Changing an antibody Fv against a deazaflavin-dependent nitroreductase

The target is a deazaflavin-dependent nitroreductase family protein from Actinomycetes, possibly a single domain of it.

Target sequence: MVTGKHIRTRNTVRTFNKRVLNPVMLRLAGRKHWYAAVLRHTGRHSGNPYATPVVAERTENGFIIPLPYGTKVDWLQNMLAAGHATIETKGESHEVVDPTIIDADTALPRISRKRGRALRLFGIRRYVQVRDRVTQP

Its site is mostly helical, with hydrophobic side chains among positively charged ones. The binder is an antibody Fv.

Starting design: VH: QVQLQQSGPRLVRPSQTLSLTCAISGDSINNDRFAWSWIRQSPSRGLEWLGRTFPVNDDSNDYAVSVKSRITVNPDTSRNQFTLQLNSVTPEDTALYYCARELLRIPVFDIWGQGTLVTVSS VL: QSALTQPASVSGSPGQSITISCTGTSSDPAGLNFVSWYQQHPDKAPKVLLYEVSIRPSGVSSRFSGSKSGNTASLTISGLQAEDQADYHCSSIDDEFLIVFGGGTKLTVL

Folding the sequences together gives this model.
């Protein structure tokens, strides 16, 4: 339950990710294909452009991006504040909208079996779902 | 003090289903820091991981390729235990079977059951 | 067929250091970042000695150390003692993120 002073479920997850810097994901960074996408986002305070390597799993109508470092990371907060971002992957740019934080039970069925196995094994519980921006031809 | 206590029959006839149960004390099967695995050991194959179940989603179990068509691992949250079912056994399934707690993110098997020697013969 | 290769046996005299190797396939050298080592005495369940290559759980002697180089992880036992006579197993994950074990190494203390 609460570790003596604080909301245990939420603070424990955030604290754990910060304290360990998620060493599982650092070890996975040595596998060439894990960070194959770049999220381009705008600083919510600075207005500056940023680019952050992410895992982006293509879905029918958008992408699912795992949150191994929790929900407080700057790139996620920037995207949530703007309501949009750009994902660069496989030599293409994708405008995305409507970022929504989802849990593993919602995300993992929409992710490939191999990547989903890794994400489940490594205990990644939170994800952000984004949709392709629909553009009239 | 977390302990894993195994139970189940020690003799199974060929073509039948091998079923073992692992009861968890001192921890919850729903603890999201762990998965729960079955591992077997024989002189010819050494230690062989068979499969795992995850705490918060029962449809995403992982199984070793060698047994994937015959194995099911079933969590039972109300009894705080999990079972192994291995269908259509042959004498090659004769082994010492272990359940183990698997610490996620590492991974590592930090707590093991006592082991159950299962013999498959007529 | 084990994806991790260990020597079948090693031996040493009390007080010596010995090393047990665990060699993966060249196709996934990053998998050895997850290597764990287990000690197993006769008629006992395996007991974890090391995880994440070199991290010792509480209660494991500092005589046990681990390293990796390239496609090989190593367990080193310094100051060999009679009670170190046991089977030693390495374990990691494969490129499908499934658990694999090495074939095991029997250590004899002469």
């Amino acid at each position: 339950m609460v570790t003596g002073k604080h909301i245990r479920t939420r603070n424990t997850v955030r604290t754990f990710n910060k304290r360990v810097l998620n060493p599982v994901m650092l070890r996975l960074a040595g596998r060439k294909h894990w960070y194959a996408a770049v999220l381009r986002h705008t600083g919510r305070h600075s207005g500056n452009p940023y680019a952050t390597p992410v895992v982006a799993e293509r879905t029918e109508n958008g992408f699912i991006i795992p949150l191994p470092y929790g929900t407080k990371v700057d790139w996620l907060q920037n995207m949530l504040a703007a309501g949009h971002a750009t994902i660069e992957t496989k030599g293409e740019s994708h405008e995305v909208v409507d970022p929504t934080i989802i849990d593993a039970d919602t995300a993992l069925p929409r992710i490939s079996r191999k990547r989903g196995r890794a994400l489940r094994l490594f205990g990644i519980r939170r994800y952000v779902q984004v949709r392709d921006r629909v553009t009239q031809p | 003090q977390v302990q894993l206590q195994q139970s189940g029959p020690r003799l199974v006839r060929p073509s039948q289903t091998l079923s073992l149960t692992c009861a968890i004390s001192g921890d919850s099967i729903n603890n999201d820091r762990f998965a729960w695995s079955w591992i077997r050991q024989s002189p010819s194959r050494g230690l062989e991981w068979l499969g795992r179940t995850f705490p918060v989603n029962d449809d995403s179990n992982d199984y070793a390729v060698s047994v994937k068509s015959r194995i099911t691992v079933n969590p039972d949250t109300s009894r705080n235990q999990f079972t192994l079912q291995l269908n259509s056994v042959t004498p090659e399934d004769t082994a010492l079977y272990y359940c183990a707690r698997e610490l996620l993110r590492i991974p590592v098997f930090d707590i093991w059951g006592q082991g159950t020697l299962v013999t498959v013969s007529s | 067929q084990s994806a991790l290769t260990q020597p079948a046996s090693v031996s040493g005299s009390p007080g010596q250091s010995i090393t047990i190797s665990c060699t993966g396939t060249s196709s996934d050298p990053a998998g050895l970042n997850f290597v764990s080592w287990y000690q197993q005495h006769p008629d006992k369940a395996p007991k974890v000695l090391l995880y994440e290559v070199s991290i010792r759980p509480s209660g494991v002697s500092s005589r046990f150390s681990g390293s990796k180089s390239g496609n090989t992880a190593s367990l080193t036992i310094s100051g060999l003692q009679a009670e170190d006579q046991a089977d030693y197993h390495c374990s990691s994950i494969d490129d499908e993120f499934l658990i694999v074990f090495g074939g095991g190494t029997k250590l004899t203390v002469l």

Numbering runs sequentially along each chain. The target's helices contribute V24, R27, L28, D105, K114, R117, A118, R120, L121 and F122 to the site, and its loops add R31, W34, G123 and R125. All structures and binding changes here are computational predictions, not observations. Each candidate is made from, and compared with, the current lead, the best design so far.

1. Q: Heavy-chain R105 contacts target V24 and F122 and shares a backbone hydrogen bond with L121. Light-chain D95 hydrogen-bonds to target K114, and light-chain E96 forms salt bridges with K114 and R117. Would you expect heavy-chain R105G with light-chain D95S and E96D to push affinity up or down?

A: Down, by prediction. No reliable binding arrangement emerges. Trimming side chains in both CDR3 loops may remove too much contact.

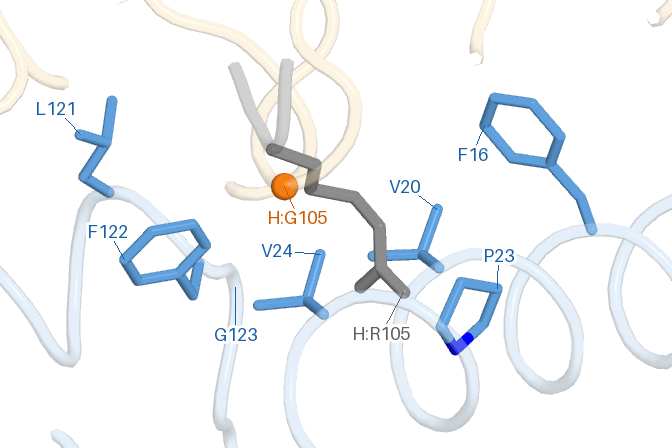
Heavy-chain R105G is shown near target V24, L121 and F122, with the old side chain gray, the new residue orange and target residues blue. Here and below, any dashes link polar atoms that lie close in one sampled model; the discussion ignores those that don't recur across predictions.

2. Q: Light-chain F34 touches target R27 and F122, while light-chain F97 nestles among target R31, W34, K114, R117, A118 and F122. Is the F34Y, F97I variant predicted to be the better binder?

A: No, predicted worse, and its placement is uncertain. Isoleucine may fill the ring's space poorly, though the added hydroxyl at position 34 could also be responsible.

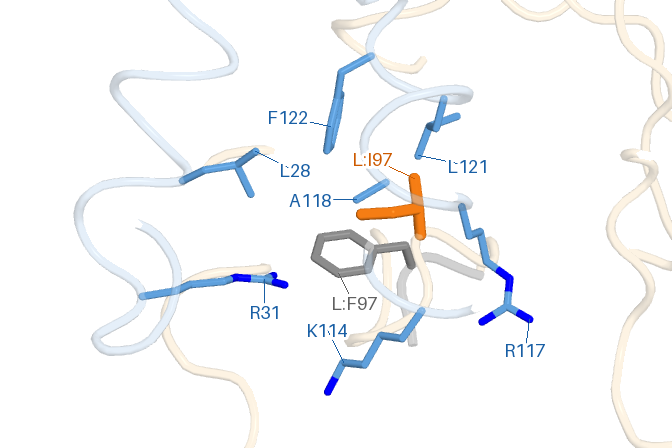
Light-chain F97I is overlaid on the earlier pose among target R31, K114, R117, A118 and F122.

3. Q: Heavy-chain D32 in CDR-H1 pairs with target R125, and heavy-chain P107 in CDR-H3 rests against target L121. Any binding penalty from D32L with P107R?

A: Yes, a predicted penalty, with no dependable contacts to inspect. Leucine cannot keep the salt bridge, and arginine brings positive charge toward an already positive site. Either could hurt.

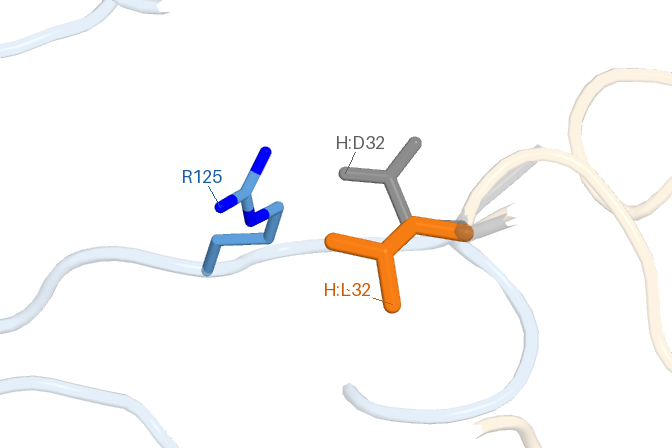
Heavy-chain D32L is overlaid on the earlier pose beside target R125.

4. Q: In CDR-H2, heavy-chain N57 grazes target D105 and heavy-chain S60 hydrogen-bonds to target R120. Light-chain F34 meets target R27 and F122. Does combining N57G, S60A and F34T reduce affinity?

A: Yes, predicted affinity decreases, and the complex cannot be modelled with confidence. Losing the serine hydroxyl or the aromatic ring may matter, as may the looseness of glycine.

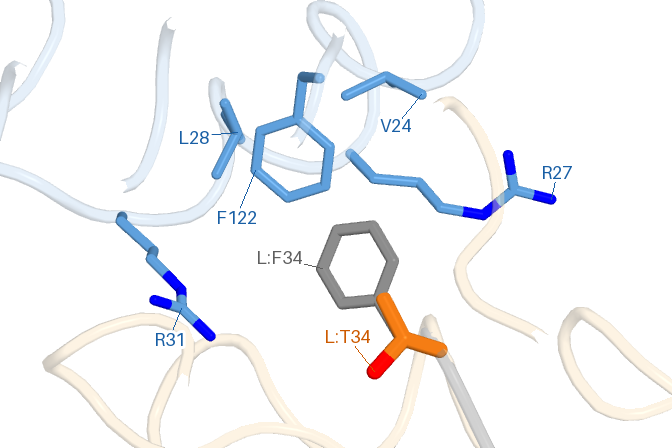
Light-chain F34T is overlaid on the earlier pose near target R27, L28 and F122.

5. Q: Heavy-chain E102 in CDR-H3 brushes target L121, and light-chain I93 in CDR-L3 contacts target F122. In your opinion, do E102Q and I93L move affinity up or down?

A: Neither direction, the prediction suggests, so the current lead stays. Q102 still brushes target L121, L93 switches to that same leucine, and light-chain E96 loses its salt bridge to target K114. These conservative changes appear tolerated together.

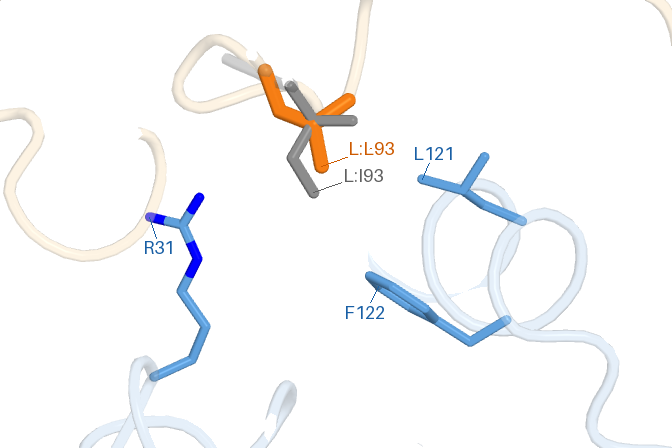
Light-chain I93L is shown with target R31, L121 and F122.

6. Q: Heavy-chain R105 meets target V24, L121 and F122. Light-chain E52 forms a salt bridge with target R27, and light-chain F97 fills the pocket around target W34 and A118. Is the R105L, E52D, F97D variant predicted to bind better?

A: No, predicted worse, with no trustworthy placement. Burying a carboxylate where a ring sat is probably costly, although the other changes may contribute.

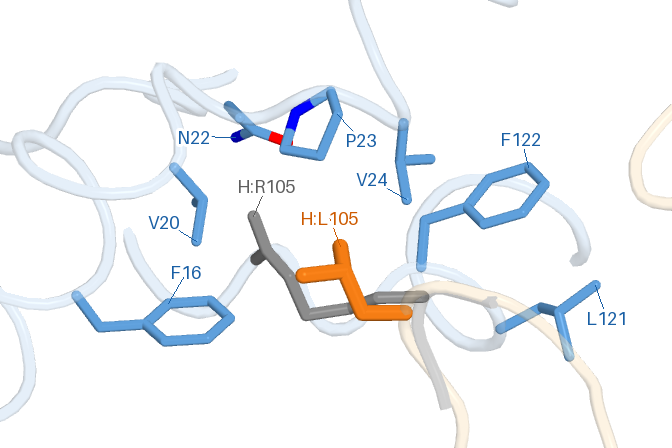
Heavy-chain R105L is overlaid on the earlier pose near target V24, L121 and F122.

7. Q: Heavy-chain D58 in CDR-H2 has no consistent target partner, while light-chain F97 touches target R31, W34, K114, R117, A118 and F122. Any binding penalty from D58R with F97Y?

A: None; it's a predicted bonus, and both changes enter the current lead. Y97 hydrogen-bonds to target W34 and trades R31 and F122 for L28. Heavy-chain N57 settles against target D105, while light-chain E96 loses its bridge to target K114. R58 finds no regular partner. The new hydrogen bond is a tempting explanation, but this pair cannot show which change helps.

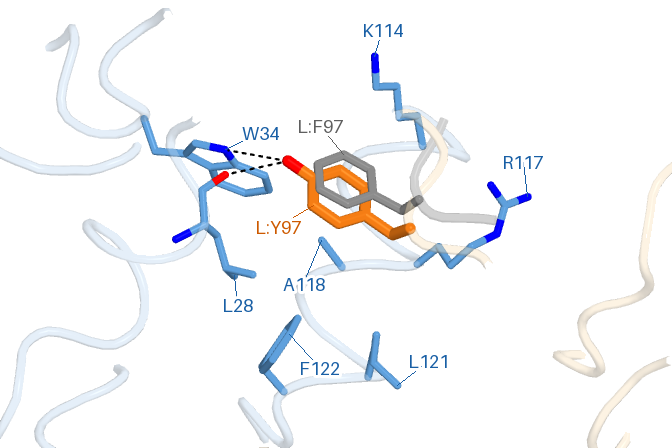
Light-chain F97Y is shown among target L28, W34, K114, R117 and A118.

8. Q: Heavy-chain N57 now hydrogen-bonds to target D105 and lies against D105 and R120. Does N57S reduce the binder's affinity?

A: No, computed affinity increases, and the change is kept. S57 hydrogen-bonds to target R120, and light-chain I93 gains contact with target R31 and L121. Switching partners may let the Fv seat more favorably.

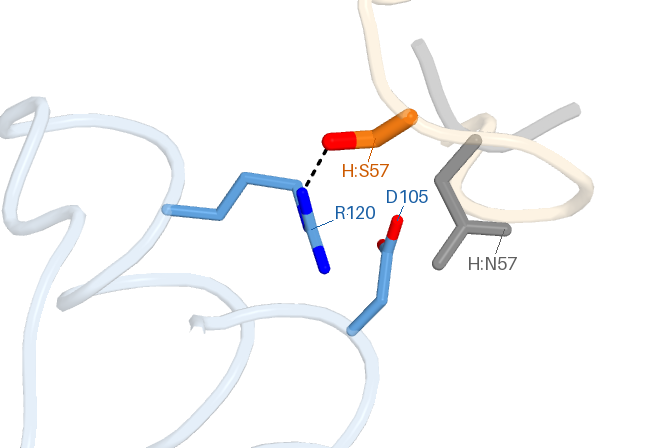
Heavy-chain N57S is shown with target D105 and R120.

9. Q: Heavy-chain L104 in CDR-H3 leans on target L121. Which way do you think L104G pushes affinity?

A: Far down, by prediction, leaving no credible binding arrangement. This lone change suggests that the leucine-to-leucine contact matters greatly, though glycine may also unsettle the loop.

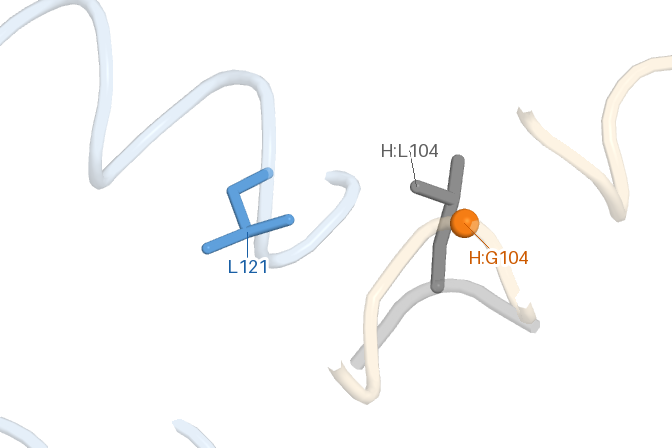
Heavy-chain L104G is overlaid on the earlier pose beside target L121.

10. Q: Light-chain E96 touches target K114 and holds target R117 through a salt bridge and a backbone hydrogen bond. Is the E96D variant predicted to be the better binder?

A: No, predicted worse. D96 keeps the backbone bond, but its salt bridge moves to K114. Heavy-chain I106 loses a backbone hydrogen bond to target R27, and light-chain E52 and I93 lose packing against target R27 and R31, respectively. Aspartate, one carbon shorter, probably reaches R117 less well.

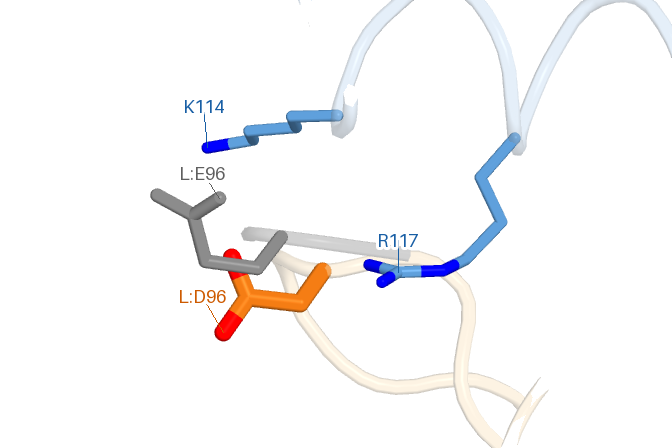
Light-chain E96D is shown with target K114 and R117.

11. Q: Light-chain E96 engages target K114 and R117. Light-chain Y97 hydrogen-bonds to target W34 in a pocket that now includes L28, R31 and F122. Any binding penalty from E96D with Y97F?

A: Yes, a modelled penalty. D96 retains only the backbone bond to R117, and F97 keeps the pocket contacts without the hydrogen bond. Light-chain F34 gains target L28, while light-chain I93 loses target R31. Since E96D is unfavorable alone, it could account for the decline.

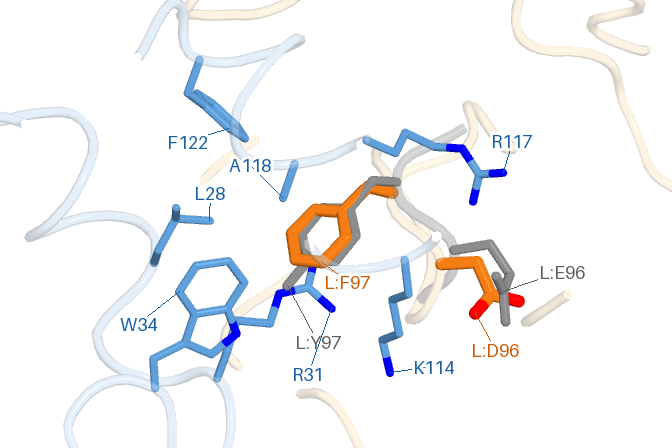
Light-chain Y97F and E96D are shown near target W34, K114, R117 and F122.

12. Q: Heavy-chain R52 in CDR-H2 skims target L121, and light-chain E52 in CDR-L2 forms a salt bridge with target R27. Does heavy-chain R52F with light-chain E52D reduce affinity?

A: Yes, predicted affinity falls sharply, and the Fv's position becomes uncertain. The shorter acid may miss R27, or the arginine may support neighboring binder loops. Its marginal target contact explains little.

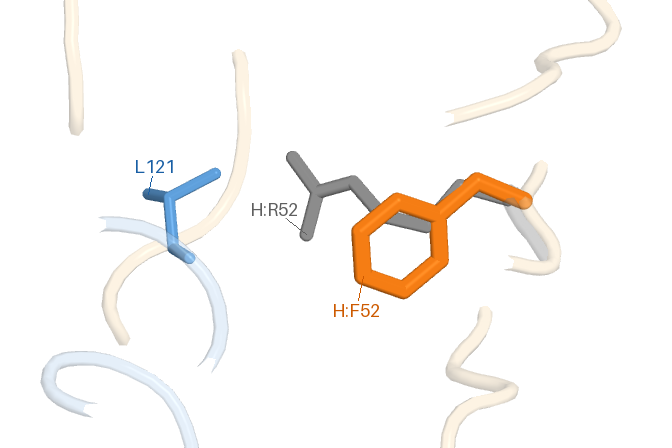
Heavy-chain R52F is overlaid on the earlier pose near target L121.

13. Q: Heavy-chain P107 touches target L121, while light-chain I55 in CDR-L2 makes no lasting contact. What is your view: do P107I and I55K send affinity up or down?

A: Up, by prediction, and both join the current lead. The binder shifts, and I107 reaches both target L121 and F122, while K55 has no steady partner. Target R27 loses backbone hydrogen bonds from heavy-chain R105 and I106, and packing from light-chain E52. Fuller hydrophobic coverage plausibly outweighs these losses, though neither change is tested alone.

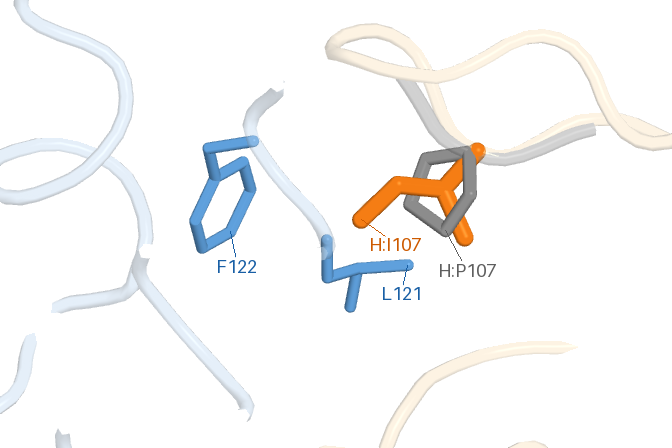
Heavy-chain P107I is shown beside target L121 and F122, with the old binder overlaid on the new pose.

14. Q: Heavy-chain V56 and E102 only graze target D105 and L121, respectively, and heavy-chain D59 lacks a regular partner. Is the V56A, D59N, E102L variant predicted to bind better?

A: Yes, predicted better, and all three are carried forward. A56 and N59 make no persistent contact, and L102 still only grazes L121. Target R117 loses its salt bridge with heavy-chain D62 and its contact with light-chain L98. The contacts do not explain the gain.

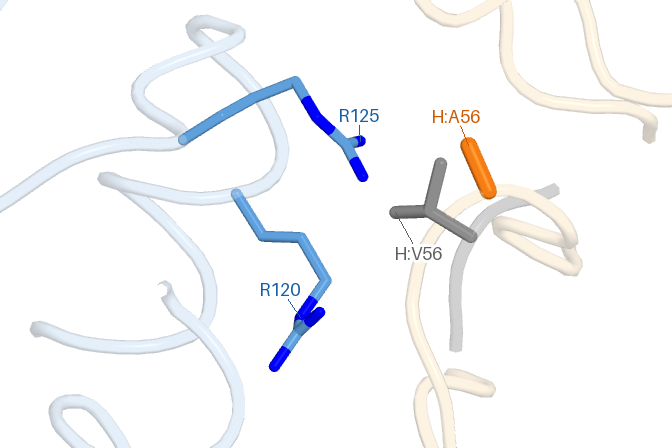
Heavy-chain V56A is shown with target R120 and R125.

15. Q: Heavy-chain S57 hydrogen-bonds to target R120, and heavy-chain S60 lies against the same arginine. Any binding penalty from S57W with S60W?

A: None predicted, and no bonus either, so the serines stay. W57 gives up the hydrogen bond and spreads over target A104, L108, R120, G123, I124 and R125, while W60 touches R120. Heavy-chain R105 loses packing against target F122, as does light-chain D28 against target R31. Gains and losses may cancel.

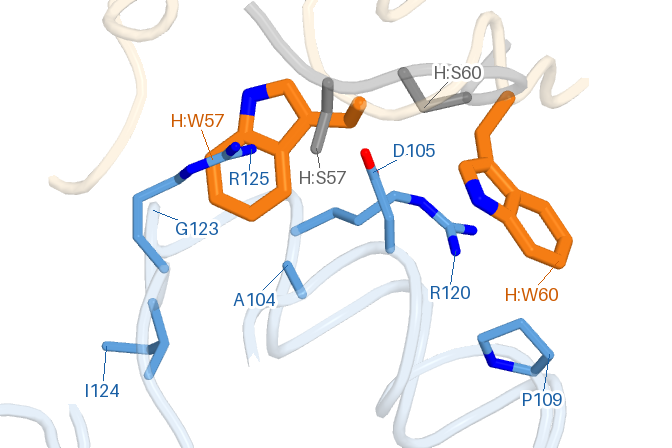
Heavy-chain S57W and S60W are shown near target A104, R120, G123, I124 and R125.

16. Q: Light-chain Y97 contacts target R31, W34, K114, R117, A118 and F122, with a hydrogen bond to W34. Does Y97F reduce affinity?

A: No, computed affinity seems steady, and the current lead keeps its tyrosine. F97 touches target L28, K114, A118 and F122, and light-chain D28 loses packing against target R31. In this setting, the ring appears to matter more than the hydroxyl.

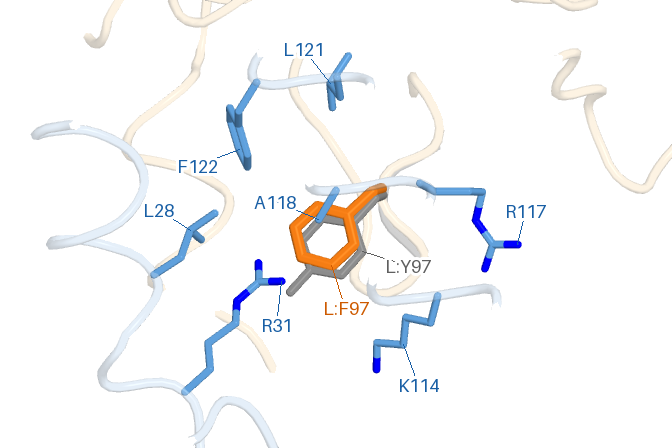
Light-chain Y97F is shown among target L28, K114, A118 and F122.

The best design overall is candidate 14, which carries heavy-chain V56A, N57S, D58R, D59N, E102L and P107I with light-chain I55K and F97Y. It is predicted to bind far better than the starting design, and its modelled interface is moderately confident.

Final design: VH: QVQLQQSGPRLVRPSQTLSLTCAISGDSINNDRFAWSWIRQSPSRGLEWLGRTFPASRNSNDYAVSVKSRITVNPDTSRNQFTLQLNSVTPEDTALYYCARLLLRIIVFDIWGQGTLVTVSS VL: QSALTQPASVSGSPGQSITISCTGTSSDPAGLNFVSWYQQHPDKAPKVLLYEVSKRPSGVSSRFSGSKSGNTASLTISGLQAEDQADYHCSSIDDEYLIVFGGGTKLTVL

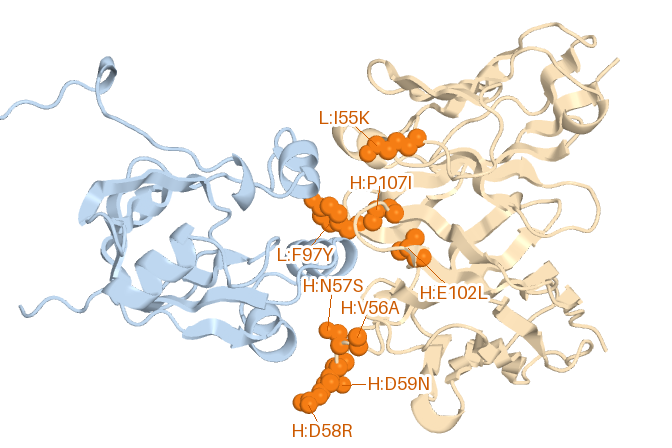
The whole final complex is shown with the target pale blue, the binder pale orange and side chains that differ from the start as orange spheres.

The predictions favor a binder that covers target L121 and F122 with hydrophobic side chains. Heavy-chain L104 has the clearest support, and heavy-chain F54 and I107 and light-chain F34 extend the cover. Heavy-chain R105 adds a long side chain and a backbone hydrogen bond. Light-chain position 97 appears to want an aromatic ring, either tyrosine or phenylalanine.

Around this center, the favored design meets positive charges with acids: heavy-chain D32 for target R125, light-chain D28 for target R31, light-chain E52 for target R27, and light-chain E96 for target K114 and R117. Acids without a salt-bridge partner on the target, at heavy-chain positions 58, 59 and 102, seem dispensable. At heavy-chain position 57, beside target R120, serine is preferred to asparagine.

The predictions argue most directly against glycine at heavy-chain position 104 and aspartate at light-chain position 96. Combined changes also caution, less conclusively, against replacing heavy-chain D32, R52 or R105, shortening light-chain E52, or removing the rings at light-chain positions 34 and 97. Adding tryptophan bulk in CDR-H2 brings no predicted benefit.